# Side-chain swaps in a nanobody against a peroxiredoxin

The target was a thioredoxin-dependent peroxiredoxin, a peroxide-reducing enzyme, from an Ignavibacteriales bacterium. Its site comprised a short stretch of strand and neighbouring loops, mixing polar, charged and hydrophobic residues.

Target sequence: MIGMEVENFQLTDQFNNKFDLYENLQQDILLAFYPKDNSPVCTKQLVDYSLNQQELLKFGIKIVGINIEPVESHRSFCANNKIDYPVLSDPDKKVSKYFEAVNFINQNKRKLVLVGKDKKVKFERSSLPMFFVDTRQLLNDLRKTQLL

The binder was a 125-residue nanobody, which began as: DVQLVESGGGLVQPGGSLRLSCAASGRTLSSYATGWFRQAPGKAREFVVAILSDGNTEDAVSLEGRFTISRDNAKNTVYLQINSLRPEDTAVYYCASEGYYDDDYDDVLEVFDYWGQGTLVTVSS

In silico complex, binder last:
Amino acid sequence: MIGMEVENFQLTDQFNNKFDLYENLQQDILLAFYPKDNSPVCTKQLVDYSLNQQELLKFGIKIVGINIEPVESHRSFCANNKIDYPVLSDPDKKVSKYFEAVNFINQNKRKLVLVGKDKKVKFERSSLPMFFVDTRQLLNDLRKTQLL
Amino acid sequence: DVQLVESGGGLVQPGGSLRLSCAASGRTLSSYATGWFRQAPGKAREFVVAILSDGNTEDAVSLEGRFTISRDNAKNTVYLQINSLRPEDTAVYYCASEGYYDDDYDDVLEVFDYWGQGTLVTVSS
């Protein structure tokens, strides 16, 4: 998907607020697709991004989580783990399928997609379900590809 | 039917290098994750490295980059390059391809449903 101009989408976050991708592209947006709320691996991943959110913002990167679970699941998950960035509900899988973030049984994959302010995909990285890219590794990968 | 055939195993000296091959039929490997595993005598099968459909790779932290996976889409073949071989690398090496899985696994083995018969790598002491 690198270099592809992405279509706009609107989803609901854990606070029941609308998230519109194009309205948020005043910064680069890191879309963090993840398989399941409350899993140990997903929790470690999303908490790591929360703890390092200010470092990501220094590089003009705003993080947004996405999976197919309902708003109520995200509300509980984020409250219990102090995740304060938007975590979006994609129950019809439309956005997840568009970003190729589902396996062939239409379950969420672990995938990062960095959408630039120009609406183009700058970076993408999939992981096996039991692995994740933490903030340190993400920033190293972005430096190696000169996206910082 | 998905079939995976490993080759390239053999006897090597410590410090040497070896390239293993995994040729596939019955699926296009570029559409799935493909992994390498190994099983030393008396030990559990362990994850070595995988390549995902997008070309991204995941490796076992304990192996510290001595193992490199690559894919040749034209040959429908995945390779494992093993460098700086040590006696503890002696094992049967297995190629595996992604199966059907749910979204929350504790073990990487559960991602892979299709397995080759393995190829033996022996590193002399």

Every structure and effect described here came from computed predictions of the interface, not from measurement. Numbering runs sequentially along each chain, not by an antibody scheme. All swaps were in the binder, whose binding loops are called CDRs, and each round was compared with the best design up to then, the current lead.

Round 1. Tyr101 to Arg replaced a CDR3 ring that rested on target Pro129. The prediction was reduced binding, and Tyr101 stayed. The variant could not be placed reliably, but a flexible, charged side chain plausibly suited proline's nonpolar ring less than a flat aromatic face did.

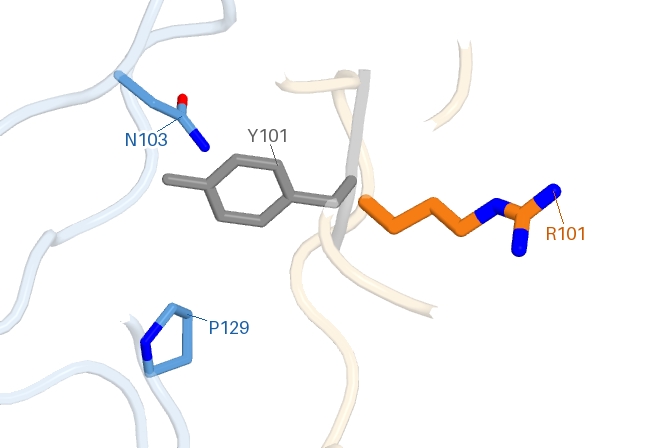
Tyr101 to Arg beside target Asn103 and Pro129, with the old side chain gray, the new one orange and target residues blue. Dashes in these pictures mark polar contacts in a single prediction; a bond that most other predictions lack is treated as absent in the text.

Round 2. Asp103 to Gly removed a CDR3 side chain that only grazed target Lys36 and Pro129. Predicted affinity came out about even with the current lead, and the swap was dropped. Glycine brushed target Pro35 and Pro129, while binder Asp104 gained hydrogen bonds to the backbone of target Val41 and Cys42. The aspartate apparently contributed little, or those bonds offset its loss.

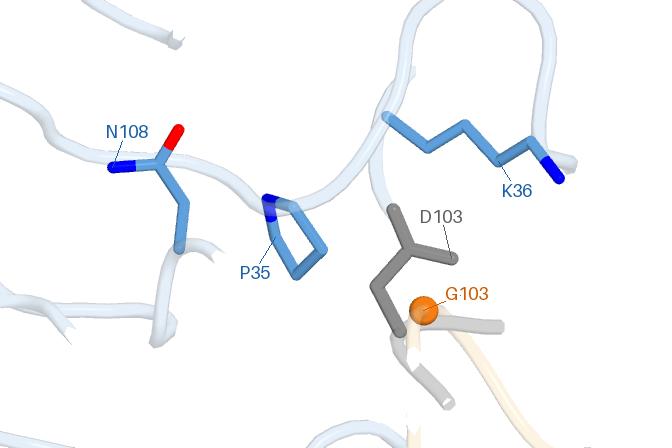
Asp103 to Gly near target Pro35, Lys36 and Asn108.

Round 3. Tyr100 to Trp enlarged a CDR3 ring lying against target Phe104 and Ile105. The swap was classed as neutral for predicted affinity and was not kept. Tryptophan held only Ile105, and binder Val111 lost contact with target Met130, so the extra bulk seemed to add no useful packing.

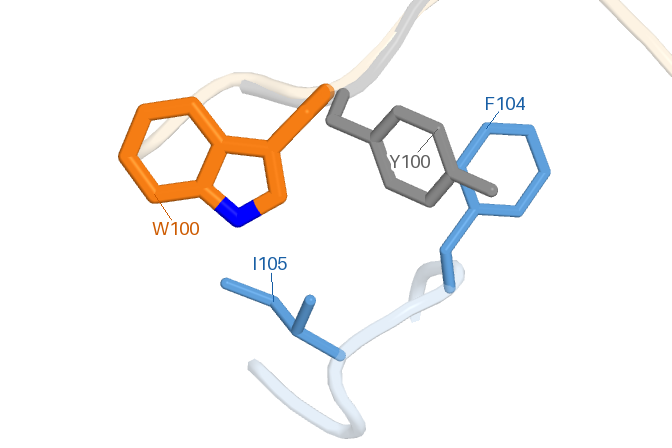
Tyr100 to Trp with target Phe104 and Ile105.

Round 4. Leu52 to Pro changed a CDR2 residue nestled against target Ser126, Ser127 and Leu128. Relative to the current lead, the variant was predicted to bind far worse, so Leu52 remained. No dependable binding arrangement emerged. Proline has less reach and no backbone NH, so it may have both removed packing and distorted the loop.

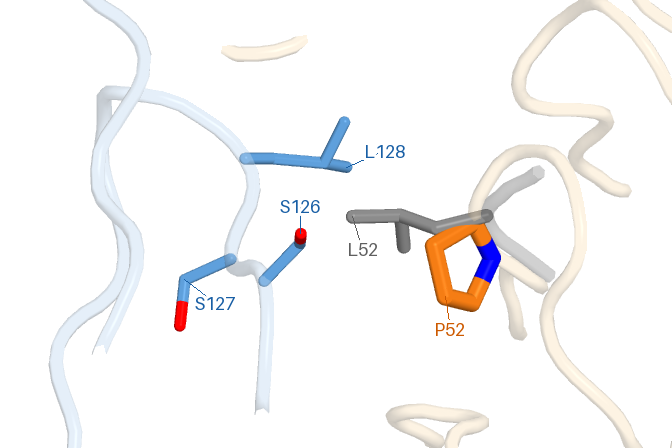
Leu52 to Pro, overlaid on the earlier design's pose, with target Ser126, Ser127 and Leu128.

Round 5. Three swaps came together: Asn56 to His in CDR2, and Asp103 to Glu and Val108 to Leu in CDR3. Asn56 had leaned on target Arg125, Asp103 had skimmed target Lys36 and Pro129, and Val108 had touched target Met130. Affinity was estimated to be higher, and this variant became the current lead. His56 stayed on Arg125, and Leu108 met target Phe131. Glu103 packed against target Pro35 and Lys109 and hydrogen-bonded to target Asn103 and, through its own backbone, target Gln107. Binder Asp104 gained a salt bridge with target Lys36, while binder Val111 left Met130. Glutamate's longer reach may have helped, but this round alone could not apportion credit.

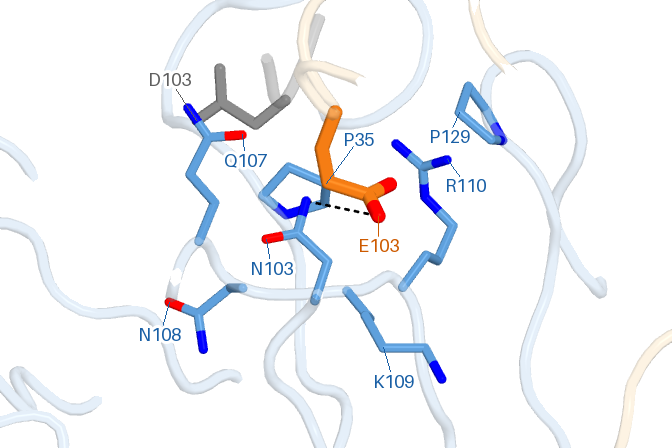
Asp103 to Glu among target Pro35, Asn103, Gln107 and Lys109.

Round 6. Glu58 to Asn shortened and neutralised a CDR2 side chain that by then lay against target Leu128 and Phe131. The result was a gain in predicted binding, and Asn58 was carried forward. It kept the Phe131 contact and hydrogen-bonded to the backbone of Leu128, while binder Phe47 and Leu108 also closed onto that leucine. A small amide probably suited this hydrophobic patch by satisfying a backbone group without bringing a charge.

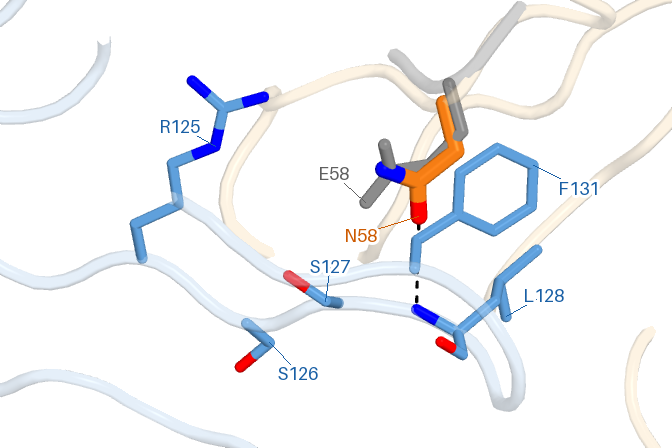
Glu58 to Asn with target Ser127, Leu128 and Phe131.

Round 7. Tyr105 to Leu, Leu108 to Phe and Val111 to Leu were combined in CDR3. Tyr105 had scarcely reached target Pro129 and Met130, Leu108 had covered target Leu128 and Phe131, and Val111 had sat on Pro129. The prediction was weaker binding, and none was kept. Leu105 grazed Met130, Phe108 met Met130 and Phe131, and Leu111 met Leu128 and Pro129. Binder Asp54 gained packing on target Ser126, but binder His56, Tyr100 and Tyr101 lost contacts with target Glu124, Phe104 and Asn103, respectively. The new shapes may have shifted the binder, though no single swap could be blamed.

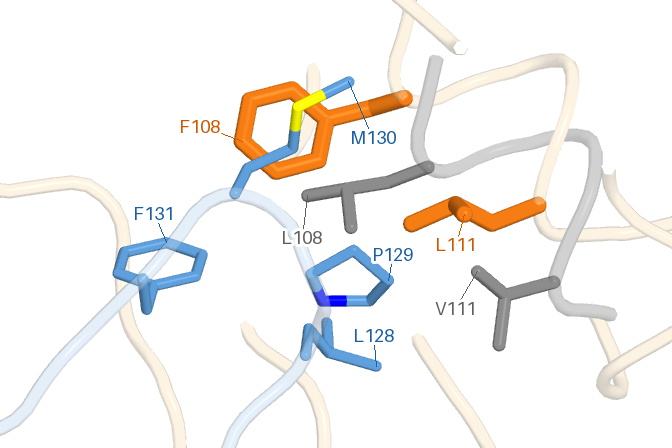
Leu108 to Phe and Val111 to Leu with target Leu128, Pro129, Met130 and Phe131.

Round 8. Asn58 to Ile replaced the amide that bonded to the backbone of target Leu128 and touched target Phe131. Predicted affinity came out far behind the current lead, which kept Asn58. The variant's placement was uncertain. Isoleucine's side chain cannot hydrogen-bond, and its branching may have crowded a spot that had accommodated even glutamate.

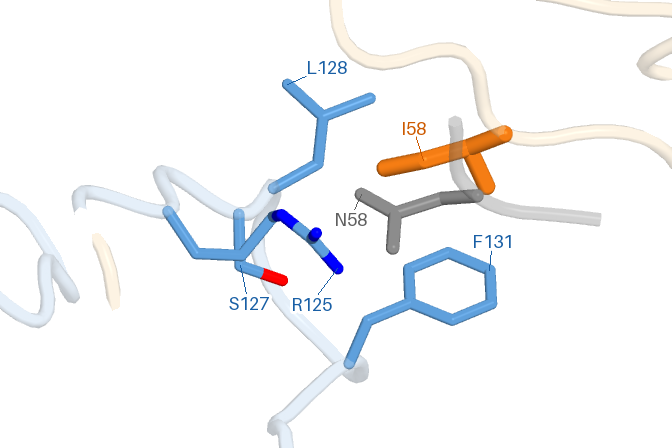
Asn58 to Ile with target Arg125, Ser127, Leu128 and Phe131.

Round 9. Asp54 to Gly removed a CDR2 carboxylate that hydrogen-bonded to both the backbone and side chain of target Ser126. The swap was classed as sharply reducing predicted affinity and was discarded. Glycine made no lasting contact. Binder His56 lost its bond to target Glu124, and binder Phe47 and Leu108 left target Leu128, although binder Glu103 picked up target Asn108. Asp54 probably acted as an anchor that positioned other contacts.

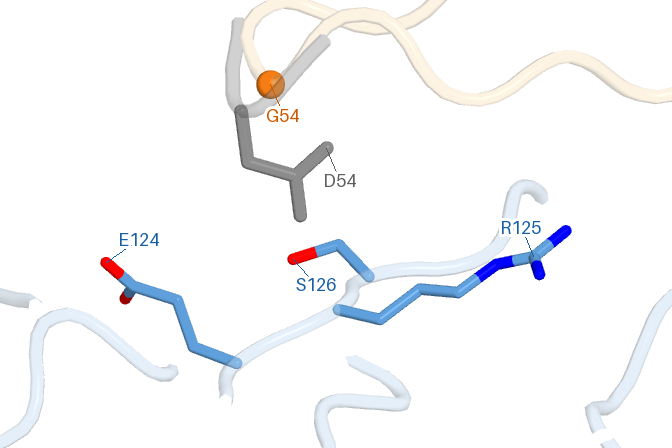
Asp54 to Gly with target Glu124, Arg125 and Ser126.

Round 10. Asp102 to Ser altered a CDR3 residue hydrogen-bonded to target Gln107. The variant was expected to bind about as well as the current lead, which stood. Serine also bonded to Gln107, suggesting that this contact did not require a charge.

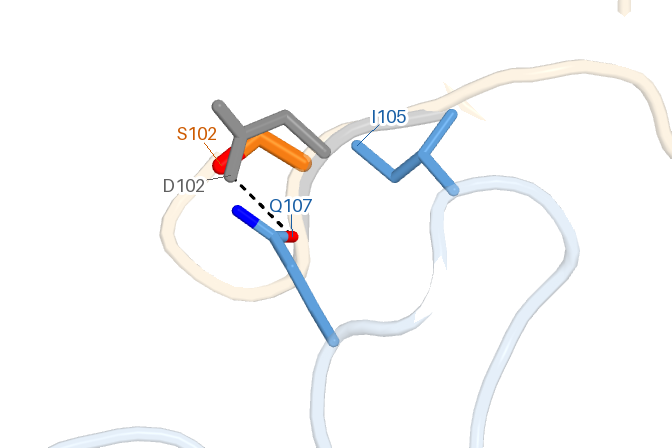
Asp102 to Ser with target Ile105 and Gln107.

Round 11. Asp59 to Glu lengthened a CDR2 side chain at the fringe of target Phe131. Estimated affinity was close to that of the current lead, and Asp59 stayed. Glutamate made the same glancing contact, so the position was probably too peripheral for length to matter.

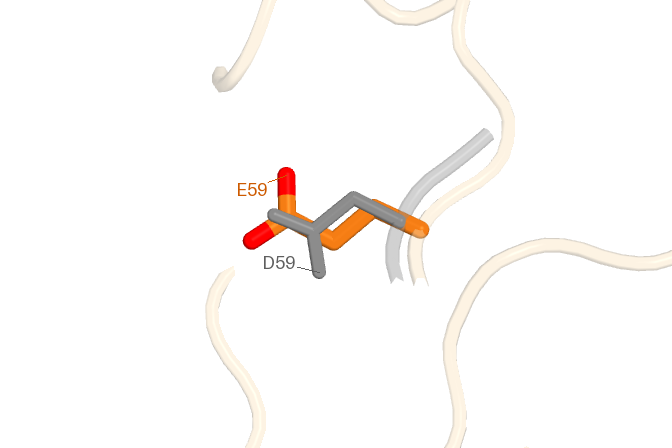
Asp59 to Glu, with no target residue near enough to be drawn.

Round 12. Glu103 to Asp shortened the residue that engaged target Pro35, Asn103, Gln107 and Lys109. The result was a loss of predicted binding, so Glu103 was retained. Aspartate lay against target Pro35 and Lys36 and lacked the hydrogen bonds. This reversal isolated one swap from round 5, and because the charge was unchanged, reach was the likely difference.

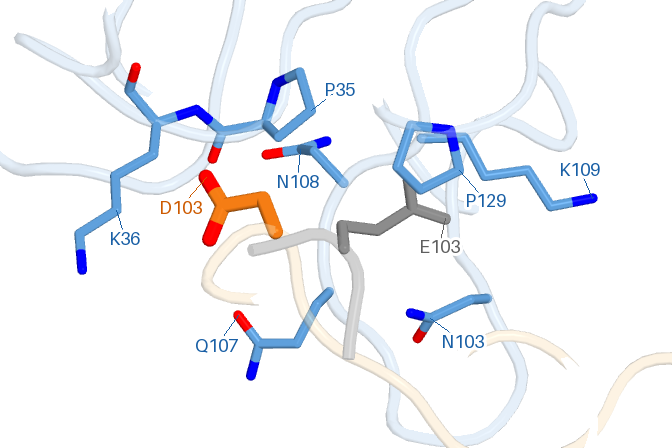
Glu103 to Asp among target Pro35, Lys36, Asn103, Gln107 and Lys109.

Round 13. His56 to Arg replaced a ring that, in the current lead, touched target Phe123 and Arg125 and hydrogen-bonded to the backbone of target Glu124. The prediction was greatly reduced binding, and His56 stayed. There was no trustworthy complex to inspect. A long, positive side chain may have been repelled by Arg125, beside which both asparagine and histidine had fitted.

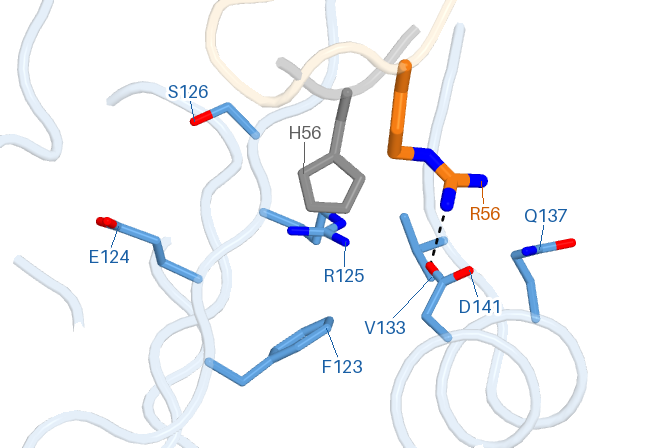
His56 to Arg with target Phe123, Glu124, Arg125 and Ser126.

Round 14. Tyr105 to Thr trimmed a large CDR3 ring that had only marginal contact with target Pro129 and Met130. Predicted affinity came out ahead, making this variant the current lead. Thr105 settled against Pro129, binder Glu103 added packing on target Asn103, and binder Leu108 traded target Leu128 for Met130. A compact residue may have let the loop seat more closely. Leucine had been tried here only alongside other swaps, so it offered no clean comparison.

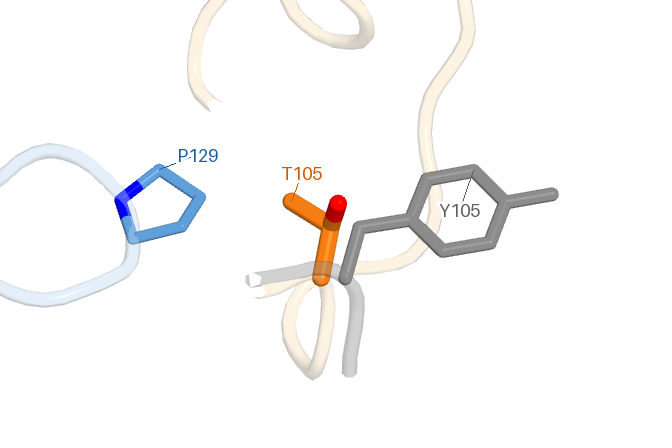
Tyr105 to Thr with target Pro129.

Round 15. Asn58 to Glu restored the starting residue where asparagine packed against target Leu128 and Phe131 and bonded to the Leu128 backbone. The swap was classed as lowering predicted affinity and was rejected. Glutamate kept the packing and formed a salt bridge with target Arg125, but lost the backbone bond. Binder Phe47 also left Leu128, and binder Asp54 lost its bond to the side chain of target Ser126. The salt bridge apparently did not repay those losses.

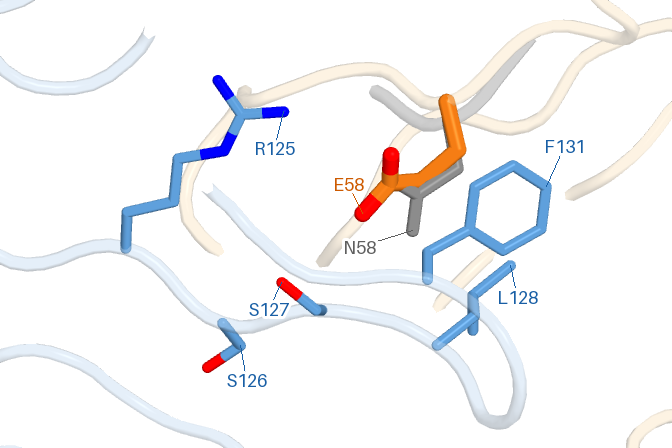
Asn58 to Glu with target Arg125, Ser126, Leu128 and Phe131.

The best design overall came from round 14 and was predicted to bind far better than the start, with a confidently modelled interface. It carried Asn56 to His, Glu58 to Asn, Asp103 to Glu, Tyr105 to Thr and Val108 to Leu.

Final sequence: DVQLVESGGGLVQPGGSLRLSCAASGRTLSSYATGWFRQAPGKAREFVVAILSDGHTNDAVSLEGRFTISRDNAKNTVYLQINSLRPEDTAVYYCASEGYYDEDTDDLLEVFDYWGQGTLVTVSS

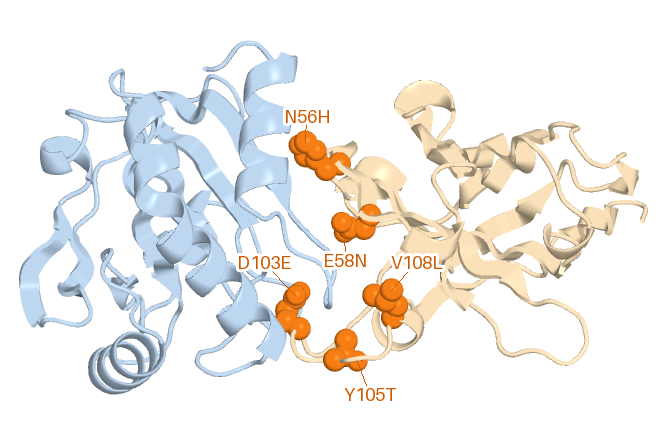
The whole final complex, with the target pale blue, the binder pale orange and side chains that differ from the start as orange spheres.

Against this target, the predictions favored a CDR2 that hydrogen-bonded to exposed backbone: Asp54 at target Ser126, a compact His56 at target Glu124 and a neutral Asn58 at target Leu128, with hydrophobic Leu52 packed alongside. In CDR3 they favored a glutamate at 103, long enough to reach target Asn103 and Lys109, and an aromatic Tyr101 and small Thr105 against target Pro129. Binder Phe47 and Leu108 covered the hydrophobic patch around target Phe131, and binder Tyr32 and Tyr100 covered target Phe104, though their separate contributions were not established. Binder positions 59, 100 and 102 tolerated the modest swaps tried. The predictions argued against proline at 52, glycine at 54, arginine at 56 or 101, isoleucine or glutamate at 58, aspartate at 103, and the combination of Leu105, Phe108 and Leu111.